# Side-chain changes in a helical minibinder designed against riboflavin synthase

The starting design was a minibinder of 90 residues, folded into four helices and modelled against bacterial riboflavin synthase.

Target sequence: MFTGLVEEIGQIKKVDRTGSSCRLTIACHKVLEGTKAGDSIAVNGTCLTVMAFDGSTFSCDVTPETMRRTAFSLFASGTPVNLERALRFCDRLGGHIVLGHVDFTGRILSSEKEGIALNLTFSAEEKYMKYILEKGSVAVDGVSLTVAKRGDSSFMISLIPHTGSLTVLSAKRIGEPVNIECDYLGKYIEQLMQKEHEGVTTKRLKDLGYGGHYGI

Starting binder sequence: DRALLRRRFNQIMDALDASNARMARVIRRLYESDEDFRAALYEIFLRVRAANGGSPAGEERAANDFQEAMFSFLHELAERAGDRRARRRR

The predicted pose of the binder on its target:
């Protein structure tokens, strides 16, 4: 799991397509420090397993399911990507809890300056909007961002220059796709706090379909 | 054992509290109030420890794997809670 605090902008070196899957070779520096085969690295917010690495690259396989949920089909040699290494036990949880499980691909609908900030509006599928809360968190290409405004099938974030310079987001244009992961846990925590304030008891696992044996 | 589970859980909650005290408070209350949640975490804890062996390196991997598995479980709970509410609105 991850925080949505991007560590490095890497670059796609090679894309080896096989049917509806692929193998990526990614050039980077910082995220290779202490990396071993089998480790997880988020690539534009997608958790991928390191298959192999050397002094300047790592490789990972992308499943057909991941290819369908992400903009990875558009990757080519030279494409810049956001990179973040997986959290270790009790590491600081800076942004929010990001699993690296992309829910869907959105598109940039508008890009407008407001003072020093860049206001980006993204499309979202209506079914996910219940998880995209004003003042809540969302991960866009693996970047933890606060939702400034939302519509029926869209949301807006305000990108400050520091975050823009450290991620691929400021260079993206209207119509470009982005990987989006909703903050399901953030919504769940808000609901539990509201029920607690109203005197409603915490929702039980049995009410969610968990009881007795848990996926043995 | 259950004492070690509680220690691991509290270590994770202390780390979370430093950056998201609200979330840490709610998850702690869930742990204290829901027997099925504790039982699920205990099952995850035992599975993760068994998979990593008893060496110091194995215990470190088990602690990392437990943290990830716990938040993945919380995410699944959150997703199921949202899906049930959507069904009721239909």
């Amino acid at each position: 799991m991850f925080t949505g605090l991007v560590e490095e902008i890497g670059q796609i070196k090679k894309v080896d397509r096989t049917g509806s899957s692929c193998r990526l070779t990614i050039a980077c520096h910082k995220v290779l420090e202490g990396t071993k085969a089998g480790d997880s690295i988020a690539v534009n917010g997608t958790c991928l397993t390191v298959m192999a690495f050397d002094g300047s690259t790592f490789s990972c396989d992308v499943t057909p399911e991941t290819m369908r949920r992400t903009a990875f089909s558009l990757f080519a040699s030279g494409t810049p990507v956001n990179l973040e290494r997986a959290l270790r036990f009790c590491d600081r949880l800076g942004g929010h809890i990001v699993l690296g499980h992309v829910d869907f691909t959105g598109r940039i609908l508008s890009s407008e300056k407001e003072g020093i900030a860049l206001n980006l509006t993204f499309s979202a599928e209506e079914k996910y909007m219940k998880y995209i809360l004003e003042k809540g968190s969302v991960a866009v290409d693996g970047v933890s961002l606060t939702v400034a405004k939302r519509g029926d099938s869209s949301f807006m974030i305000s990108l400050i220059p520091h975050t823009g310079s450290l991620t691929v987001l400021s260079a993206k244009r209207i119509g470009e796709p982005v990987n989006i992961e909703c903050d399901y846990l953030g919504k769940y925590i808000e609901q539990l706090m509201q029920k607690e304030h109203e005197g409603v008891t915490t929702k039980r696992l049995k009410d969610l379909g968990y009881g007795g044996h848990y996926g043995i | 054992d259950r004492a070690l589970l509680r220690r691991r859980f509290n270590q994770i909650m202390d780390a979370l509290d430093a950056s998201n005290a609200r979330m840490a408070r709610v998850i702690r209350r869930l742990y204290e109030s829901d027997e099925d949640f504790r039982a699920a975490l205990y099952e995850i804890f035992l599975r993760v420890r068994a998979a990593n062996g008893g060496s110091p390196a194995g215990e470190e991997r088990a602690a990392n794997d437990f943290q990830e598995a716990m938040f993945s479980f919380l995410h699944e709970l959150a997703e199921r809670a949202g899906d049930r509410r959507a069904r009721r609105r239909r």

Binder helix 1 lay along the target loop running from Phe89 to Leu93, while helix 2 met the target helix bearing Ile189, Leu192 and Met193. Helix 4 reached across both regions and also touched the target's Met1. Helices 3 and 4 made further contacts near the target's C-terminus, including Leu205 and Tyr210. All structures and outcomes described here were computed, and none was measured at the bench. Each round altered the best design so far and was judged against it.

1. With Leu16→Tyr/Ala78→Gly/Glu79→Arg, predicted binding was stronger. In helix 1, Leu16 had rested on the target's Leu93, and the larger tyrosine reached Ile97 as well. In helix 4, Gly78 only grazed the target's Tyr184 and Tyr188, against which alanine had packed. Arg79 kept the contact with Tyr184 and added a hydrogen bond from its backbone to the target's Tyr131. Binder Asn20 replaced Ser19 in bonding to the Leu93 backbone, and Arg22 lost its salt bridge to the target's Glu190. Fuller coverage of the hydrophobic loop may have helped, although no single change could be credited. All three were carried forward.

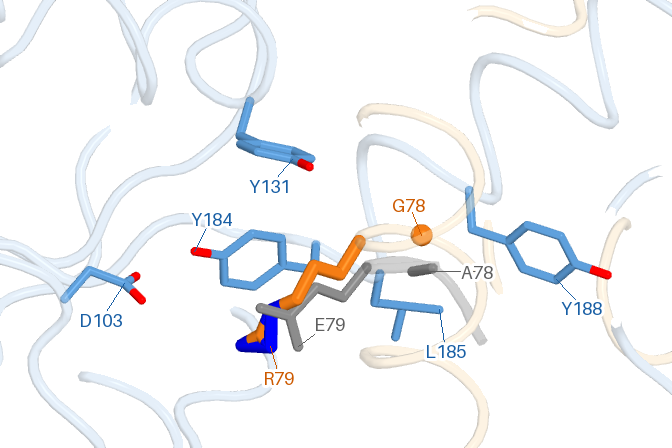
Ala78→Gly/Glu79→Arg near the target's Tyr131, Tyr184 and Tyr188, with old side chains gray, new ones orange and target residues blue. Only one of the repeated predictions is pictured each time, with dashes for its possible hydrogen bonds; the text follows the consensus of the predictions, so the two can differ.

2. Arg90→Lys was predicted to be tolerated, with no clear gain. Neither residue at the binder's C-terminus made steady contact with the target, and the positive charge was conserved. A new backbone hydrogen bond from binder Ala81 to the target's Gln191 brought no evident benefit, and the change was not kept.

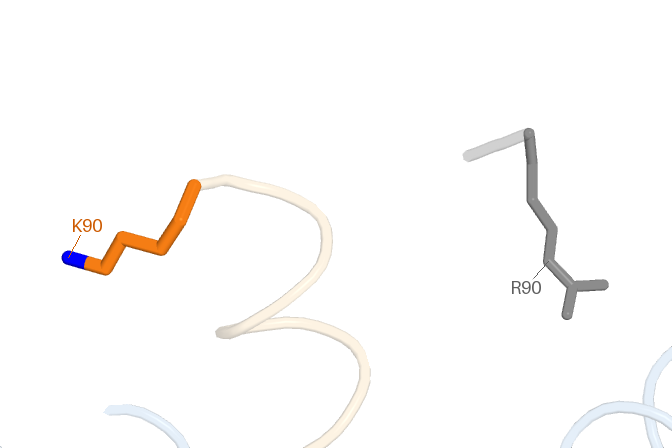
Arg90→Lys, with the old binder laid onto the new pose and no target residue close enough to be drawn.

3. Ser19→Leu/Ser33→Gln/Glu43→His underperformed severely in silico. Ser19, in helix 1, had only brushed the target's Leu93 and Gly94, whereas leucine packed against both and against His96. Positions 33 and 43 lost what faint contact they had. The binder shifted, and Tyr16, Asn20 and Phe71 all lost their hold on the target's Leu93. Leucine may have crowded this loop, but its effect was not separated from those of the other changes. The set was discarded.

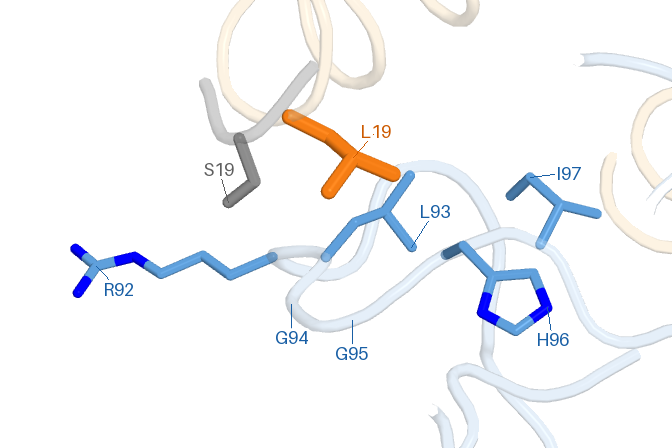
Ser19→Leu beside the target loop containing Leu93, Gly94 and His96.

4. Arg22→Met left predicted binding about the same. Both side chains lay against the target's Met193 from helix 2, suggesting that the aliphatic stem of arginine served as well as a nonpolar residue. Arginine was retained.

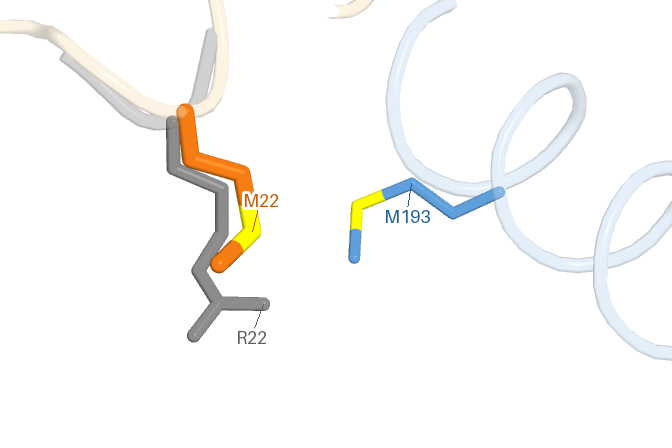
Arg22→Met next to the target's Met193.

5. Ile12→Phe was expected to reduce affinity sharply. Isoleucine in helix 1 had packed against the target's Phe89, but phenylalanine, despite its size, made only glancing contact with Phe89 and Cys90. The rigid ring probably could not fit where the compact, branched side chain had sat. Hydrophobicity alone was evidently insufficient, and Ile12 stayed.

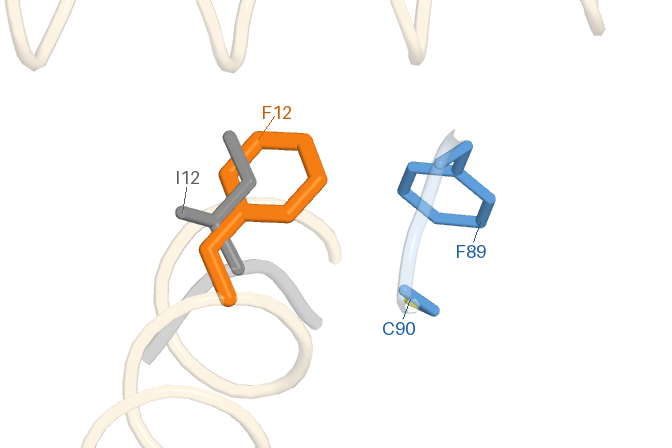
Ile12→Phe beside the target's Phe89 and Cys90.

6. Predicted binding was much weaker with Arg22→Glu/Ser33→Gln/Leu74→His. Glu22 still met the target's Met193, and position 33 remained marginal. In helix 4, His74 contacted the target's Leu185 and Tyr188 as leucine had, but neighbouring His75 lost its contacts with the target's Ile97 and Leu185. Burying a polar ring against this nonpolar surface was a plausible cost, although Ser33→Gln, shared with round 3, could not be excluded. None of the changes was kept.

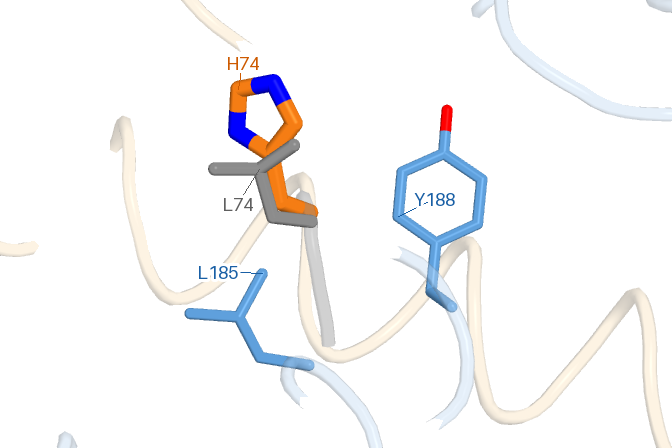
Leu74→His against the target's Leu185 and Tyr188.

7. Gln67→Asp/Arg79→Phe/Arg90→Thr was predicted to be highly damaging and was dropped. The variant could not be placed reliably on the target, so its contacts were unknown. Gln67, in helix 4, had packed against the target's Met1 and Phe89 and hydrogen-bonded to the backbone of Arg88 and Cys90. Aspartate is shorter and lacks the amide donor, so it might have failed to maintain those bonds. Replacing Arg79, beside the target's Tyr184, could also have contributed, while position 90 had no steady contact to lose.

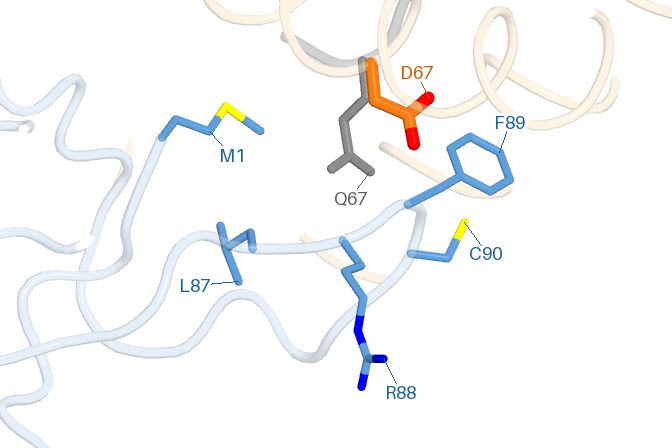
Gln67→Asp, with the variant laid onto the earlier design's pose near the target's Met1, Arg88, Phe89 and Cys90.

8. Arg22→Glu alone had no clear effect on predicted affinity. Glutamate preserved the contact with the target's Met193 despite the reversed charge. This suggested that the loss in round 6 arose mainly from Leu74→His, Ser33→Gln or both. The best design so far remained unchanged.

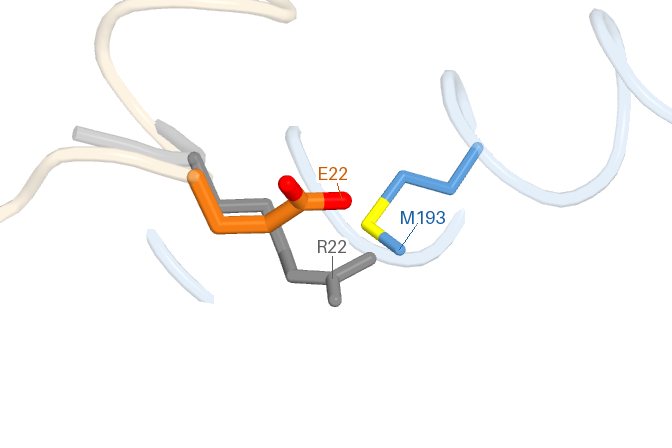
Arg22→Glu next to the target's Met193.

9. His75→Ser outperformed the best design so far in silico. Histidine in helix 4 had hydrogen-bonded to the backbone of the target's Ile97 and packed against Ile97, Leu99, Tyr184 and Leu185. Serine scarcely reached this surface, while binder Phe73 gained contact with the target's Tyr210. The contacts did not readily explain the gain, though removing a bulky polar ring from a largely nonpolar site may have relieved crowding or a desolvation cost. Ser75 was carried forward.

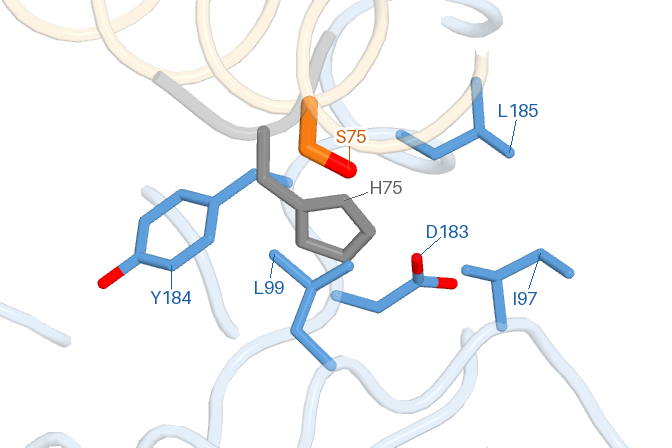
His75→Ser facing the target's Ile97, Leu99, Tyr184 and Leu185.

10. Asp36→Glu/Glu43→Leu/Gln67→Arg was expected to reduce affinity. The two helix 3 positions had no steady target contact before or after. Arg67 still packed against the target's Met1 and Phe89 and now also against Leu87, but its backbone partners became Leu87 and Arg88 instead of Arg88 and Cys90. The binder moved, separating its Ala15 from the target's Cys90 and its Asp83 from the target's Lys130. Together with round 7, this hinted that glutamine had the appropriate reach, although neither round isolated it. The variant was set aside.

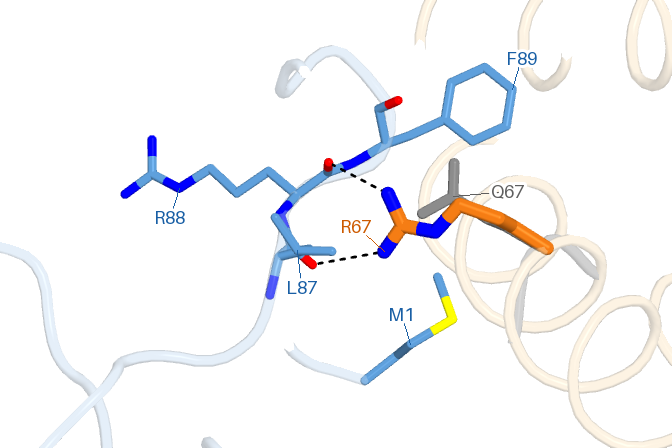
Gln67→Arg near the target's Met1, Leu87, Arg88 and Phe89, with the old binder laid onto the new pose.

11. Arg25→Ala/Leu30→Gln/Asn64→Asp was predicted to be advantageous. In helix 2, position 25 had no steady contact in either form, and Gln30 lay against the target's Leu192 whereas leucine had met Tyr188. Binder Phe37 now packed on Tyr188. In helix 4, Asp64 gave up packing on the target's Phe89 but kept the hydrogen bond to its backbone and formed a salt bridge with Arg88. This charge pairing was a likely contributor, though the rearrangement around Tyr188 may also have mattered. All three changes were adopted.

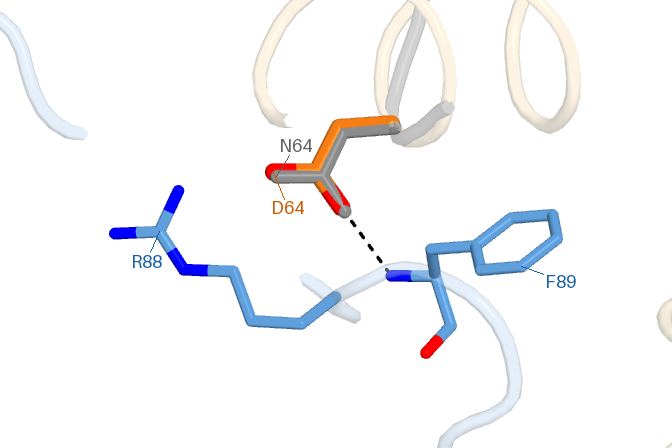
Asn64→Asp beside the target's Arg88 and Phe89.

12. Gln30→Ser/Asp64→Glu/Glu68→Ala gave weaker predicted binding. Glu64 preserved the salt bridge to the target's Arg88 and the bond to the Phe89 backbone, and position 68 barely reached Met1 in either form. The visible losses lay elsewhere: Ser30 no longer packed on the target's Leu192, and binder Phe37 left Tyr188. Serine may have been too short to support this patch, but it was not tested alone. The changes were not retained.

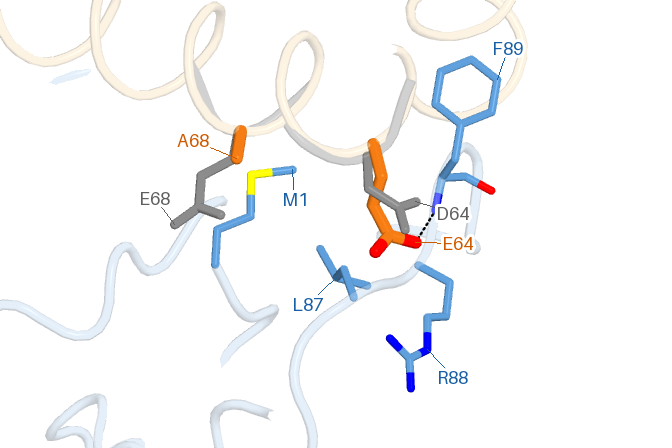
Asp64→Glu/Glu68→Ala near the target's Met1, Arg88 and Phe89.

13. Ala15→Ser was neutral in silico. Serine maintained the packing of helix 1 against the target's Cys90 and added a hydrogen bond to its backbone. That bond may only have repaid the cost of taking a hydroxyl out of water. Alanine remained.

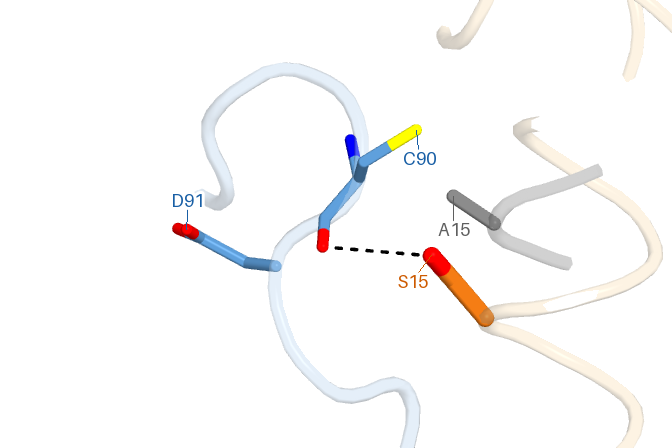
Ala15→Ser beside the target's Cys90 and Asp91.

14. Ala15→Ser/Arg22→Glu/Arg80→Glu was predicted to be tolerated, without improvement. Ser15 again bonded to the target's Cys90 backbone, Glu22 only skimmed Met193, and position 80 in helix 4 had no steady partner before or after. Charge at these two peripheral sites appeared to matter little, and the set was not adopted.

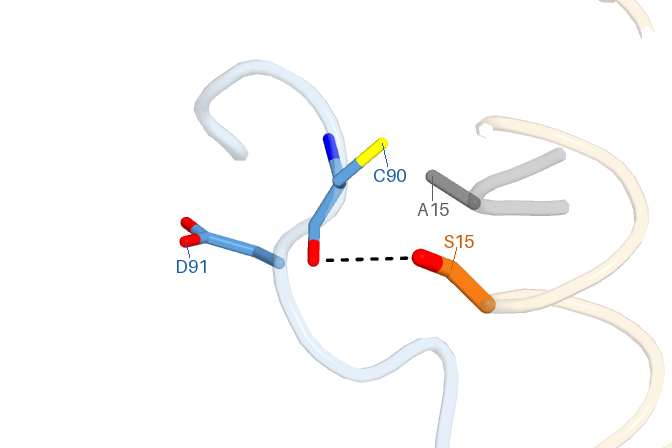
Ala15→Ser, as modelled in round 14, with the target's Cys90 and Asp91.

15. Predicted binding was essentially unchanged by Asn10→Gln/Arg22→Glu/Arg80→Glu. Position 10 in helix 1, like position 80, made no lasting contact with either side chain. Contact between position 22 and the target's Met193 loosened again at no apparent cost. The best design so far was retained.

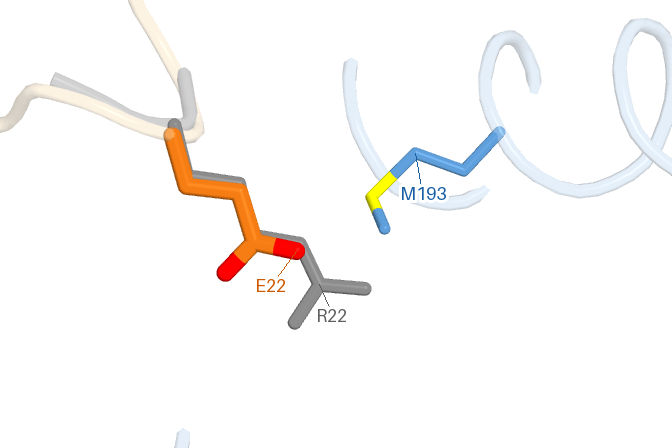
Arg22→Glu, as modelled in round 15, with the target's Met193.

16. Tyr16→Trp/Gly78→Trp/Arg85→Gln was predicted to be severely damaging. Trp16 kept tyrosine's contacts with the target's Leu93 and Ile97. Trp78 pressed against the target's Lys187, Tyr188, Gln191 and Val200, where glycine had made only light contact with the helix. Gln85 lost arginine's salt bridge to the target's Glu190, along with its proximity to the like-charged Lys187. The binder shifted, and its Arg29, Gln30 and Phe37 lost the target's Glu196, Leu192 and Tyr188, respectively. Trp78 may have wedged the helices apart, although the other changes could have shared the cost. The variant was discarded.

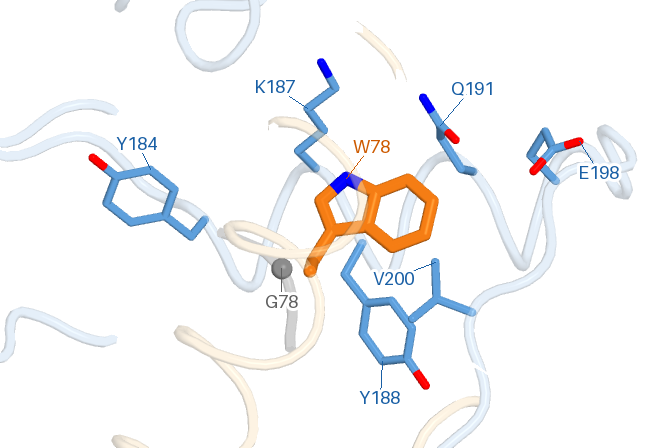
Gly78→Trp near the target's Lys187, Tyr188, Gln191 and Val200, with the old binder laid onto the new pose.

The best design overall came from round 11 and carried Leu16→Tyr/Arg25→Ala/Leu30→Gln/Asn64→Asp/His75→Ser/Ala78→Gly/Glu79→Arg. Its interface was modelled with confidence, and its predicted binding was far stronger than that of the starting design.

Final binder sequence: DRALLRRRFNQIMDAYDASNARMAAVIRRQYESDEDFRAALYEIFLRVRAANGGSPAGEERAADDFQEAMFSFLSELGRRAGDRRARRRR

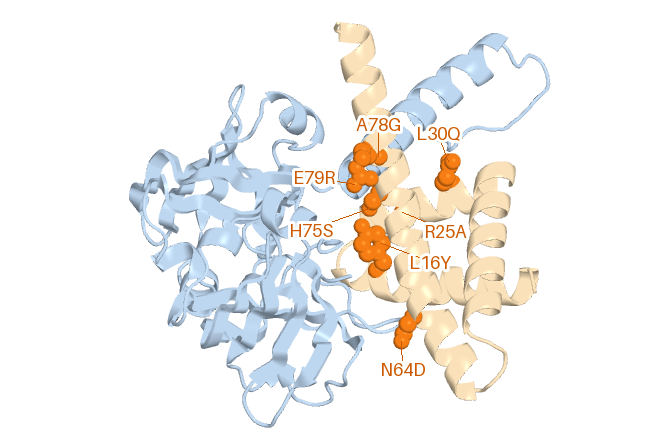
The whole final complex, with the target pale blue, the binder pale orange and side chains that differ from the start shown as orange spheres.

The predictions favored a binder that fitted closely against both the target's Arg88–Ile97 loop and its Tyr184–Glu196 helix. At the loop, the favored arrangement had a compact, branched Ile12 on Phe89, a small residue at 15, and aromatic Tyr16 and Phe71 over Leu93 and Ile97. Binder Asn20 and Gln67 supplied amides to the loop backbone, and an acidic residue at 64 paired with Arg88. Along the target helix, binder Met23, Val26, Ile27, Phe37, Leu74 and Leu77 provided nonpolar packing, with Gln30 reaching Leu192. Small residues were favored at binder positions 75 and 78, though only Ser75 was tested alone. Binder positions 10, 22, 80 and 90 accepted the changes tried without benefit.

The clearest change to avoid was phenylalanine at binder position 12. On the less certain evidence of combined changes, the predictions also disfavored bulk at 19 or 78, histidine at 74, glutamine at 33, serine at 30 and replacement of Gln67. Overall, they favored side chains sized to their sites over those that merely added contacts.